# A nanobody at the tryptophan loop of Cas2

A tryptophan sits on a loop of Cas2, a bacterial CRISPR-associated endoribonuclease, just beyond a strand carrying a pair of methionines. Nearby runs a helix that mixes basic and hydrophobic side chains. The binder facing this surface is a nanobody. All structures and outcomes here are predictions from a model rather than measurements, so real binding may differ.

Target sequence: MRIVLFFDLPTKTAKNKRDYIRFRKYLLNEGFEMMQWSVYTRICNNHESMEKRMNLVQKNLPPKGSVRALPVTEKQYTNMRLMLGEKTSNEEHLKINQMTLF

Starting nanobody: DVQLVESGGGLVQPGGSLRLSCAASGFTFKNYAMGWFRQAPGKEREFIGAISAPGDRTYYADSEQGRFTISRDNSKNTLYLQMNSLRPEDTAVYYCAKAEHFERGDRLLEWIDYWGQGTLVTVSS

Computed backbone of the complex, before any changes:
């Protein structure tokens, strides 16, 4: 199981920037990795672990903006098509690590 | 502690090329956007360009006109600046910078928390 998380947060004011930094650091500390700009992913061991993670993110949301989370299976994630561009440096590392874990 | 160490500066002839490197340590490099800036003697620090944490987006100052390319290798914790077709006006100290958020232009300055020491590039015949 994997969570794909998308966010769009305001960054104009000093408070906006602090809230952005806090939420982004929360995600990184909780095992999310940035796949591409504003898109973060986290591997979850099973459906229960994924639901627990979704609930924890809900409790740690910033006060403004939008945050969307899409649970996917690993099969669905690996079937994602890179339709334009090249894999990011983070995607290359994540893919290699997934292969070595299996 | 956070350290950013630039290298690859030196004396180069007009029309020449240089590749600058910025070695990063003391933080998880792949989680942070990075920028390149320069400062010529007697001038303000000037934005060159920025690259997102995963490296999927770059933004360049309008004035650089396609001569410079920013890249990063997150496995080596290193940021690069490839400079081509160098001109005497490119003579400056070049700095890398760590940013909490990826932004375009001078707005990147609002997000920078650490600067490198700089590396001198001199373009002269």
């Amino acid at each position: 199981m994997r969570i794909v998380l998308f966010f769009d947060l305001p960054t104009k004011t000093a408070k906006n920037k602090r809230d952005y930094i806090r939420f982004r650091k929360y995600l990184l500390n909780e095992g999310f990795e940035m796949m591409q700009w504003s898109v973060y992913t986290r591997i979850c061991n099973n459906h229960e672990s994924m639901e627990k993670r979704m609930n924890l993110v809900q409790k740690n949301l910033p006060p403004k903006g939008s945050v969307r989370a899409l649970p996917v299976t690993e099969k669905q994630y690996t079937n994602m098509r890179l339709m334009l561009g090249e894999k990011t440096s983070n995607e290359e590392h994540l893919k290699i690590n997934q292969m070595t874990l299996f | 502690d956070v350290q950013l160490v630039e290298s690859g500066g030196g004396l180069v002839q007009p029309g020449g090329s240089l590749r600058l490197s910025c070695a990063a340590s003391g933080f998880t490099f792949k989680n942070y956007a990075m920028g390149w800036f320069r400062q010529a003697p007697g001038k303000e620090r000037e934005f060159i360009g920025a690259i997102s944490a995963p490296g999927d987006r770059t933004y360049y100052a309008d004035s650089e006109q396609g001569r410079f390319t920013i890249s990063r290798d997150n496995s080596k914790n290193t940021l690069y600046l490839q400079m081509n077709s160098l001109r005497p006006e490119d003579t400056a100290v070049y700095y890398c910078a760590k940013a909490e958020h990826f932004e375009r232009g001078d707005r990147l300055l609002e997000w920078i928390d650490y600067w490198g020491q700089g590396t001198l590039v001199t373009v002269s015949s």

Numbering runs sequentially along each chain, without an antibody scheme. Initially, the nanobody's CDR1 loop meets Arg24 and Leu28 of the target helix, CDR2 covers the target strand from Met34 to Gln36, and CDR3 lies against target Lys17, Tyr20 and Ile21. Both CDR2 and CDR3 reach the tryptophan, target Trp37. Each trial makes several substitutions in the running best and is compared with it.

## Around the target's Trp37

Trial 1 changes Tyr32 to Gly, Asp56 to Phe, His101 to Tyr and Phe102 to Arg, and ranks lower than the starting design. In the original CDR2, Asp56 hydrogen-bonds to the backbone of target Trp37, which a phenylalanine side chain cannot do. In CDR3, His101 hydrogen-bonds to target Tyr20 and Phe102 rests against Trp37. The variant has no reliable pose, so its new contacts are unknown.

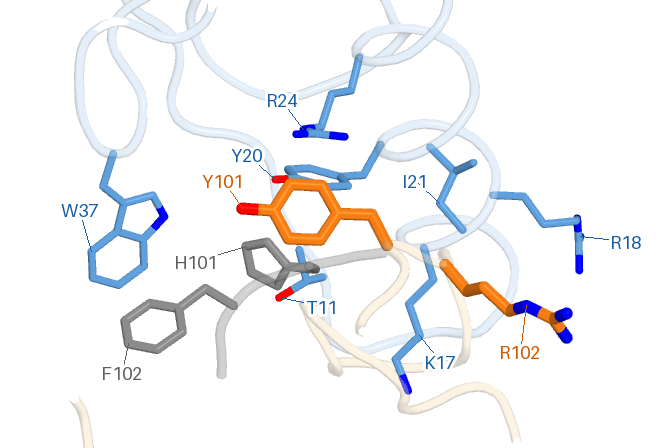
His101 to Tyr and Phe102 to Arg on the earlier pose near target Tyr20 and Trp37, with old side chains gray, new ones orange and target residues blue. Here and below, any dashes link polar atoms that lie close in one sampled model; some don't hold up in repeat predictions, and the text doesn't count them.

Trial 2 makes Ala53 to Thr, Gly55 to Glu, Asp56 to Asn and Phe102 to Arg. It ranks far higher and becomes the running best. Thr53 and Glu55 graze target Trp37, while Asn56 gives up the aspartate's contacts. Arg102 lies against Trp37 as the phenylalanine did, plausibly pairing its positive charge with the aromatic ring. Binder Lys30 gains a hydrogen bond to target Asn90, although Arg57 leaves Trp37 and His101 loses its bond to Tyr20. Arg102 also appears in trial 1, so it does not guarantee a gain.

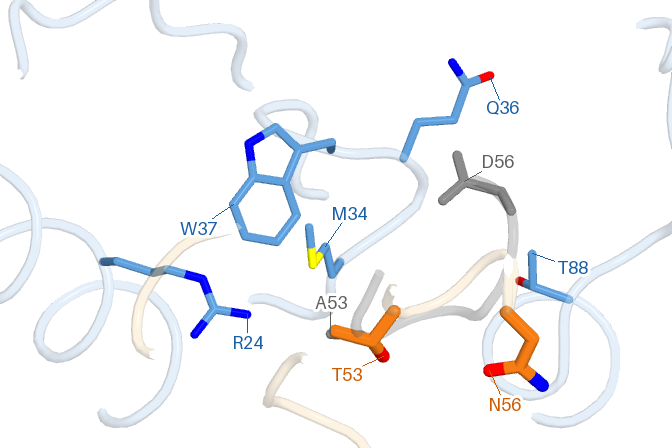
Ala53 to Thr and Asp56 to Asn beside target Arg24, Met34, Gln36, Trp37 and Thr88.

## CDR3 and the edges of the site

With Arg107 to Asp, Leu109 to Arg and Asp113 to Ser, trial 3 ranks higher, and all three are carried forward. None of these CDR3 positions touches the target consistently, before or after, and binder Glu100 loses its salt bridge to target Lys25. The contacts do not explain the gain.

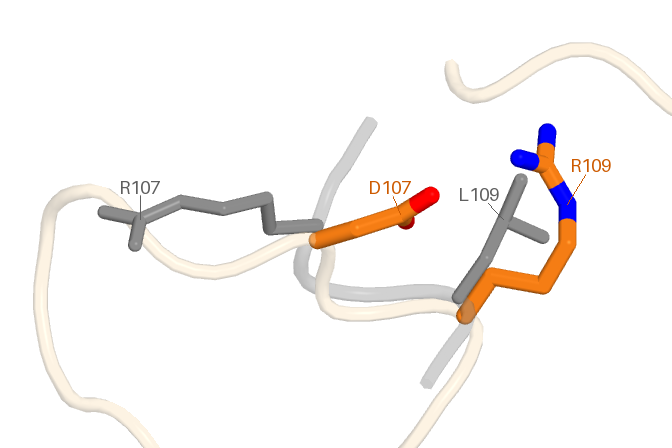
Arg107 to Asp and Leu109 to Arg, with no target residue close enough to draw.

Trial 4 combines Asn31 to Met, Pro54 to Val and Glu100 to Tyr, and ranks far lower. Each CDR has a contact at stake: Asn31 makes a backbone hydrogen bond with target Arg24, Pro54 sits against target Met34 and Thr88, and Glu100 leans on target Ile21. The altered shapes may fit these surfaces poorly, but the variant cannot be placed with confidence.

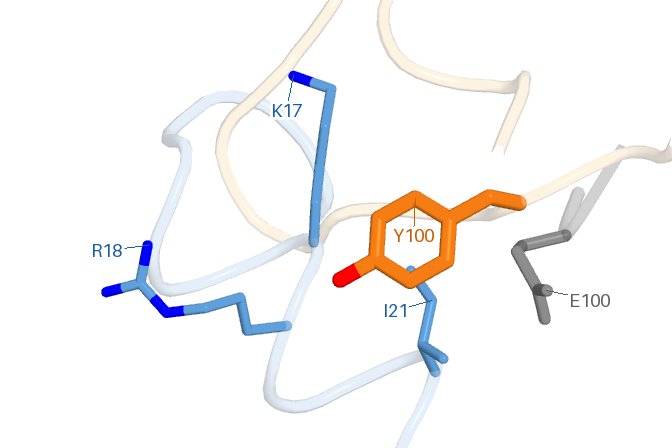
Glu100 to Tyr on the earlier pose, near target Lys17, Arg18 and Ile21.

Glu55 to Gly, Arg102 to Val and Glu103 to Gly leave trial 5 ranking lower. The short Val102 only brushes target Trp37, and Gly103 loses the glutamate's packing there along with its hydrogen bond to target Thr11. The pose shifts, and binder Ser52 and Thr53 gain hydrogen bonds to Trp37. Reduced cover over the ring may outweigh those bonds.

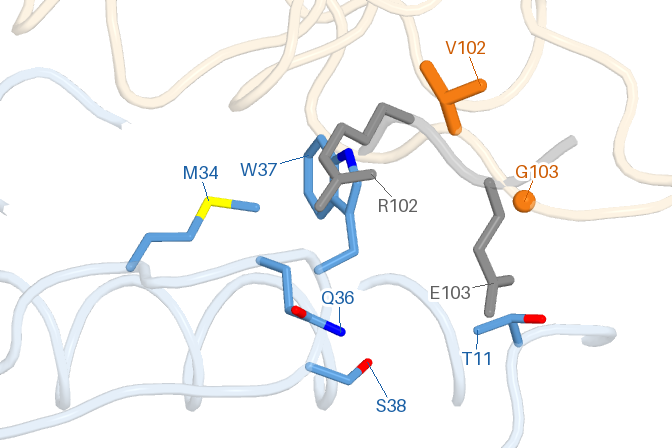
Arg102 to Val and Glu103 to Gly near target Thr11, Trp37 and Ser38.

Trial 6 introduces Glu103 to Pro, Asp106 to Glu and Leu108 to Phe. The design ranks higher and takes over as the running best. None of the new CDR3 residues holds a target contact, but Ser52 gains a hydrogen bond to target Trp37 and Thr53 a backbone one, while Glu110 loses some packing against target Lys17. Proline may stiffen the loop helpfully. The contacts of Glu103 are dispensable here, which suggests that their loss alone does not explain trial 5.

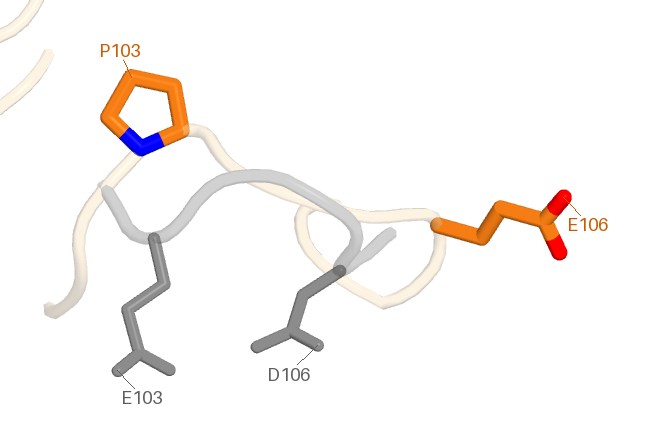
Glu103 to Pro and Asp106 to Glu, with the old binder laid onto the new pose and no target residue near enough to draw.

## CDR1 and the target helix

In trial 7, Lys30 to Phe, Tyr32 to Glu and Arg102 to Lys give a design that ranks far lower. Phe30 loses a faint contact with target Asn90. Glu32 forms a salt bridge with target Arg24, which the tyrosine only skimmed, and Glu100 regains target Lys25. However, Lys102 trades packing against target Trp37 for a backbone hydrogen bond, Ser52 and Thr53 lose their bonds to it, and His101 leaves target Tyr20. Extra salt bridges apparently cannot replace these contacts with aromatic residues.

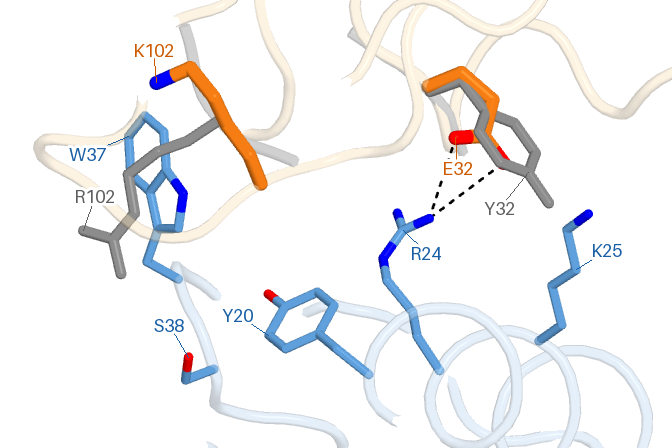
Arg102 to Lys and Tyr32 to Glu with target Tyr20, Arg24, Lys25 and Trp37.

Trial 8, made of Asn31 to Gln, Glu100 to Lys and Trp111 to Asp, ranks far lower. In the running best, Trp111 of CDR3 spreads across target Thr11, Lys17, Tyr20 and Ile21. A small, charged aspartate is unlikely to cover that patch, and Lys100 would bring positive charge toward an already basic helix. No trustworthy pose is available to check either idea.

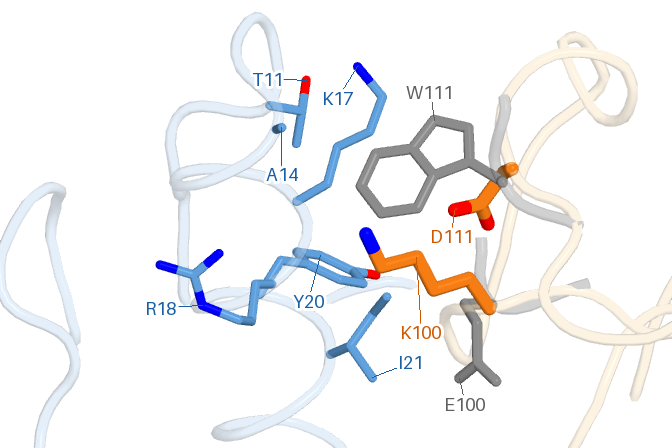
Trp111 to Asp and Glu100 to Lys on the earlier pose, against target Thr11, Lys17, Tyr20 and Ile21.

The substitutions in trial 9 are Asn31 to Tyr, Tyr32 to Arg, Glu100 to Asp and Arg102 to Asp. The result ranks far lower, and its placement is uncertain. Tyr31 may be too bulky where asparagine fits against target Leu28, and Arg32 would face target Arg24 and Lys25 with a like charge. The short aspartates may also fail to reach target Ile21 and Trp37.

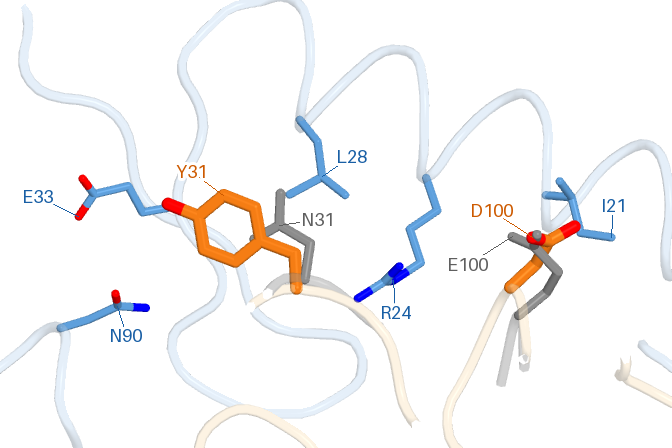
Asn31 to Tyr and Glu100 to Asp on the earlier pose, near target Ile21, Arg24 and Leu28.

## CDR2 and the methionine strand

Trial 10 changes Tyr32 to Trp, Ala33 to Gly and Ser52 to Met, and ranks far lower. The two CDR1 residues originally touch the target only lightly, whereas Ser52 hydrogen-bonds to target Trp37. Methionine is longer and has no hydroxyl, so it may disrupt that close approach, though the model settles on no dependable pose.

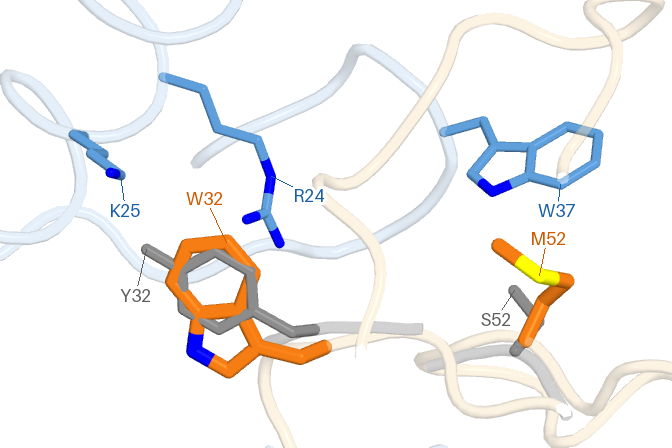
Tyr32 to Trp and Ser52 to Met beside target Arg24, Lys25 and Trp37.

Thr53 to Pro, Pro54 to Val and Glu55 to Gly make up trial 11, which ranks lower. Pro53 rests against target Trp37 but no longer makes the backbone hydrogen bond. Val54 loses the proline's seat on target Met34, Met35 and Thr88, suggesting that hydrophobicity alone is not enough there. In the shifted pose, Ser52 also loses its bond to Trp37, while Asp107 gains a salt bridge to target Lys17.

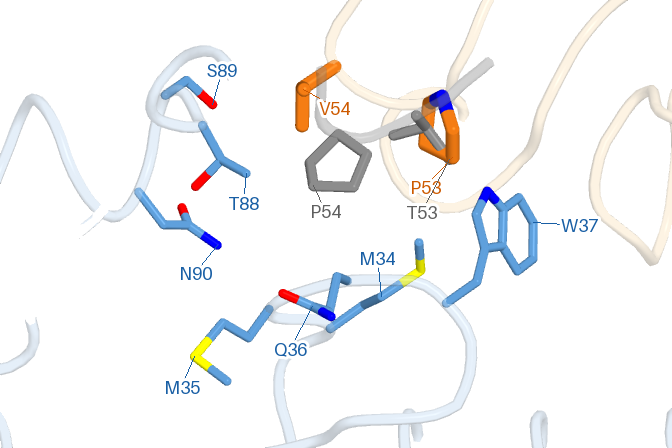
Pro54 to Val and Thr53 to Pro near target Met34, Met35, Trp37 and Thr88.

Trial 12 brings Lys30 to Tyr, Pro54 to Leu, Arg102 to Trp and Glu110 to Tyr. It ranks far lower, with no clear pose. Leucine replaces the compact ring on the methionine strand, tryptophan replaces the cation beside target Trp37, and neutral Tyr110 cannot keep the glutamate's salt bridge to target Lys17. Any of these could contribute.

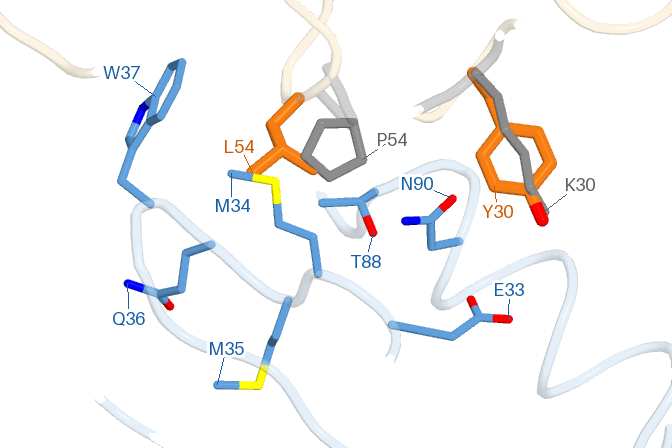
Pro54 to Leu and Lys30 to Tyr with target Glu33, Met34, Met35, Thr88 and Asn90.

## The patch around target Lys17 and Tyr20

After Asn31 to Phe, Glu55 to Gln and Trp111 to His, the design in trial 13 ranks far lower. Histidine is aromatic but offers much less surface than tryptophan to target Tyr20 and its neighbors, and Phe31 may crowd target Arg24 and Leu28. Glu55 has only a glancing contact with target Thr88 to lose. The new contacts cannot be read reliably.

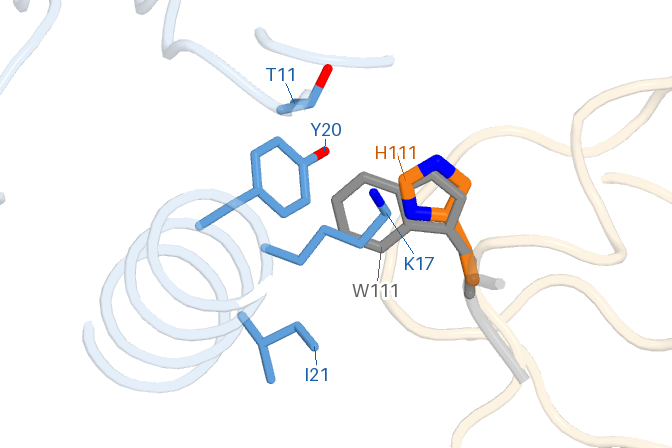
Trp111 to His on the earlier pose, against target Thr11, Lys17, Tyr20 and Ile21.

Trial 14 makes Thr53 to Phe, His101 to Tyr and Glu110 to Gln, and ranks far lower. Phe53 keeps the backbone bond to target Trp37 and adds packing against Met34, while Tyr101 reaches target Thr11 as well as Tyr20. Gln110 reduces the salt bridge with target Lys17 to a hydrogen bond, which may be costly, although Asp107 now pairs with that lysine. The contacts do not account well for so large a drop.

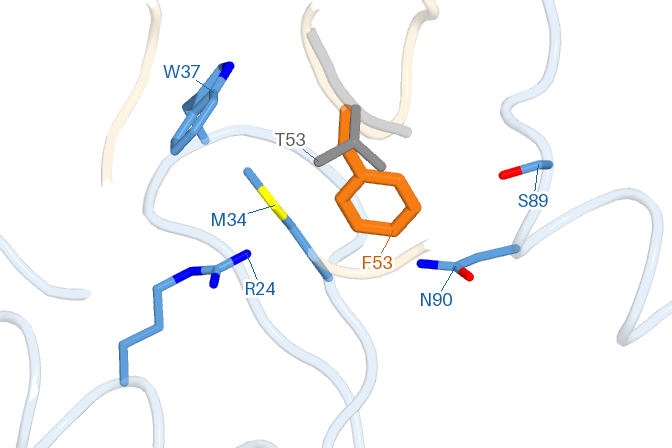
Thr53 to Phe beside target Arg24, Met34 and Trp37.

For trial 15, the substitutions are Glu55 to Gly, Arg102 to Val and Glu110 to Asp, and the design ranks far lower. Aspartate keeps the charge but is one methylene shorter, so it may reach target Lys17 less easily. Valine probably covers little of target Trp37, as in trial 5. The pose is too uncertain to confirm either effect.

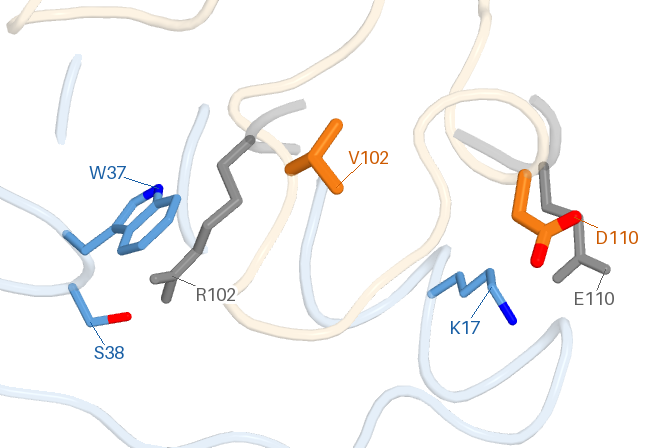
Arg102 to Val and Glu110 to Asp with target Lys17, Trp37 and Ser38.

Trial 16 combines Asn31 to Gln, Thr53 to Leu and Trp111 to Gly. It ranks far lower and yields no reliable placement. Glycine removes the whole side chain that lay against target Tyr20 and Ile21, a likely cost. The other substitutions may also disturb the backbone bonds with target Arg24 and Trp37.

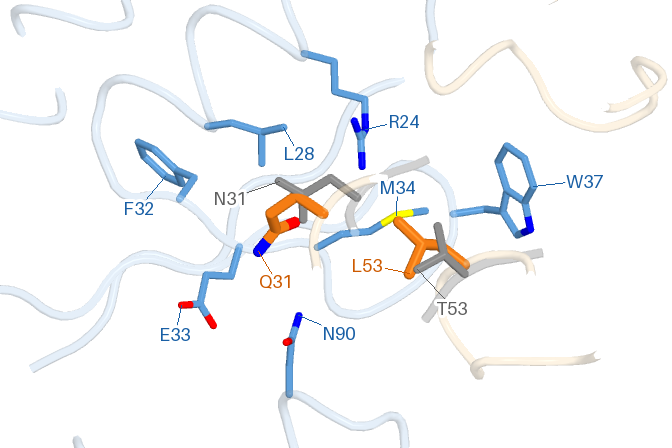
Asn31 to Gln and Thr53 to Leu near target Arg24, Leu28, Met34 and Trp37.

With Tyr32 to Ile, Arg102 to Pro and Trp111 to Tyr, trial 17 ranks far lower. The nanobody adopts a different pose. Tyr111 still meets target Lys17, Tyr20 and Ile21 but misses Thr11, and Ile32 makes no lasting contact. Binder Pro102 leaves target Trp37 for the target's own C-terminal Phe102, suggesting that the original fit is broadly disturbed.

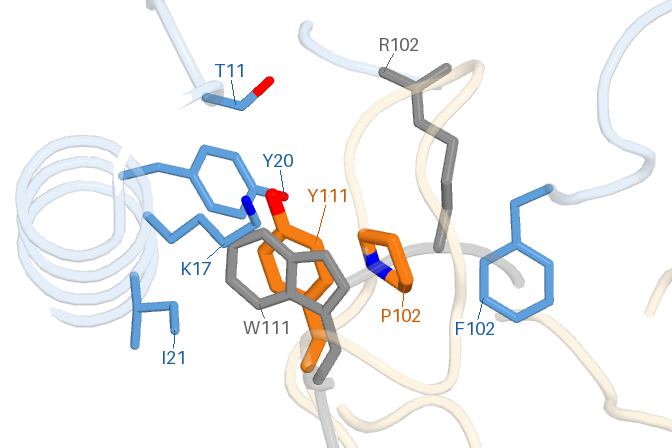
Trp111 to Tyr and Arg102 to Pro, with the old binder laid onto the new pose, near target Lys17, Tyr20, Ile21 and Phe102.

## The whole interface

The best design overall comes from trial 6 and includes the substitutions of trials 2 and 3. It ranks far higher than the start, and its interface is predicted with confidence.

Final nanobody: DVQLVESGGGLVQPGGSLRLSCAASGFTFKNYAMGWFRQAPGKEREFIGAISTPENRTYYADSEQGRFTISRDNSKNTLYLQMNSLRPEDTAVYYCAKAEHRPRGEDFREWISYWGQGTLVTVSS

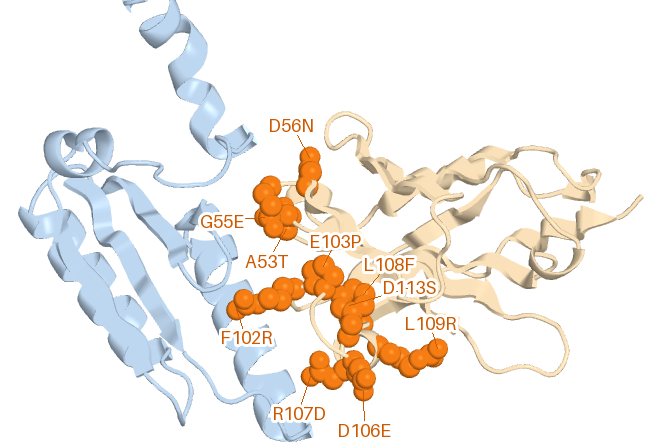
The final complex, with the target pale blue, the binder pale orange and side chains that differ from the start as orange spheres.

Because substitutions always come in groups, preferences at single positions are inferences. Around target Trp37, the predictions favor small hydrogen-bonding residues, Ser52 and Thr53, with the long, flat-ended cation of Arg102 against the tryptophan. On the methionine strand they favor the compact ring of Pro54.

Along the target helix, they favor a modest polar Asn31 at Arg24 and Leu28, the long stem of Glu100 against Ile21, the His101 ring on Tyr20, a full-length acidic Glu110 for Lys17, and the broad aromatic surface of Trp111.

The higher-ranking designs keep those helix contacts while varying the surroundings of target Trp37 and the outlying parts of CDR3. The predictions argue against shrinking binder positions 102, 110 or 111, enlarging 31 or 52, replacing Pro54, or accepting extra salt bridges at the expense of contacts with target Trp37 and Tyr20.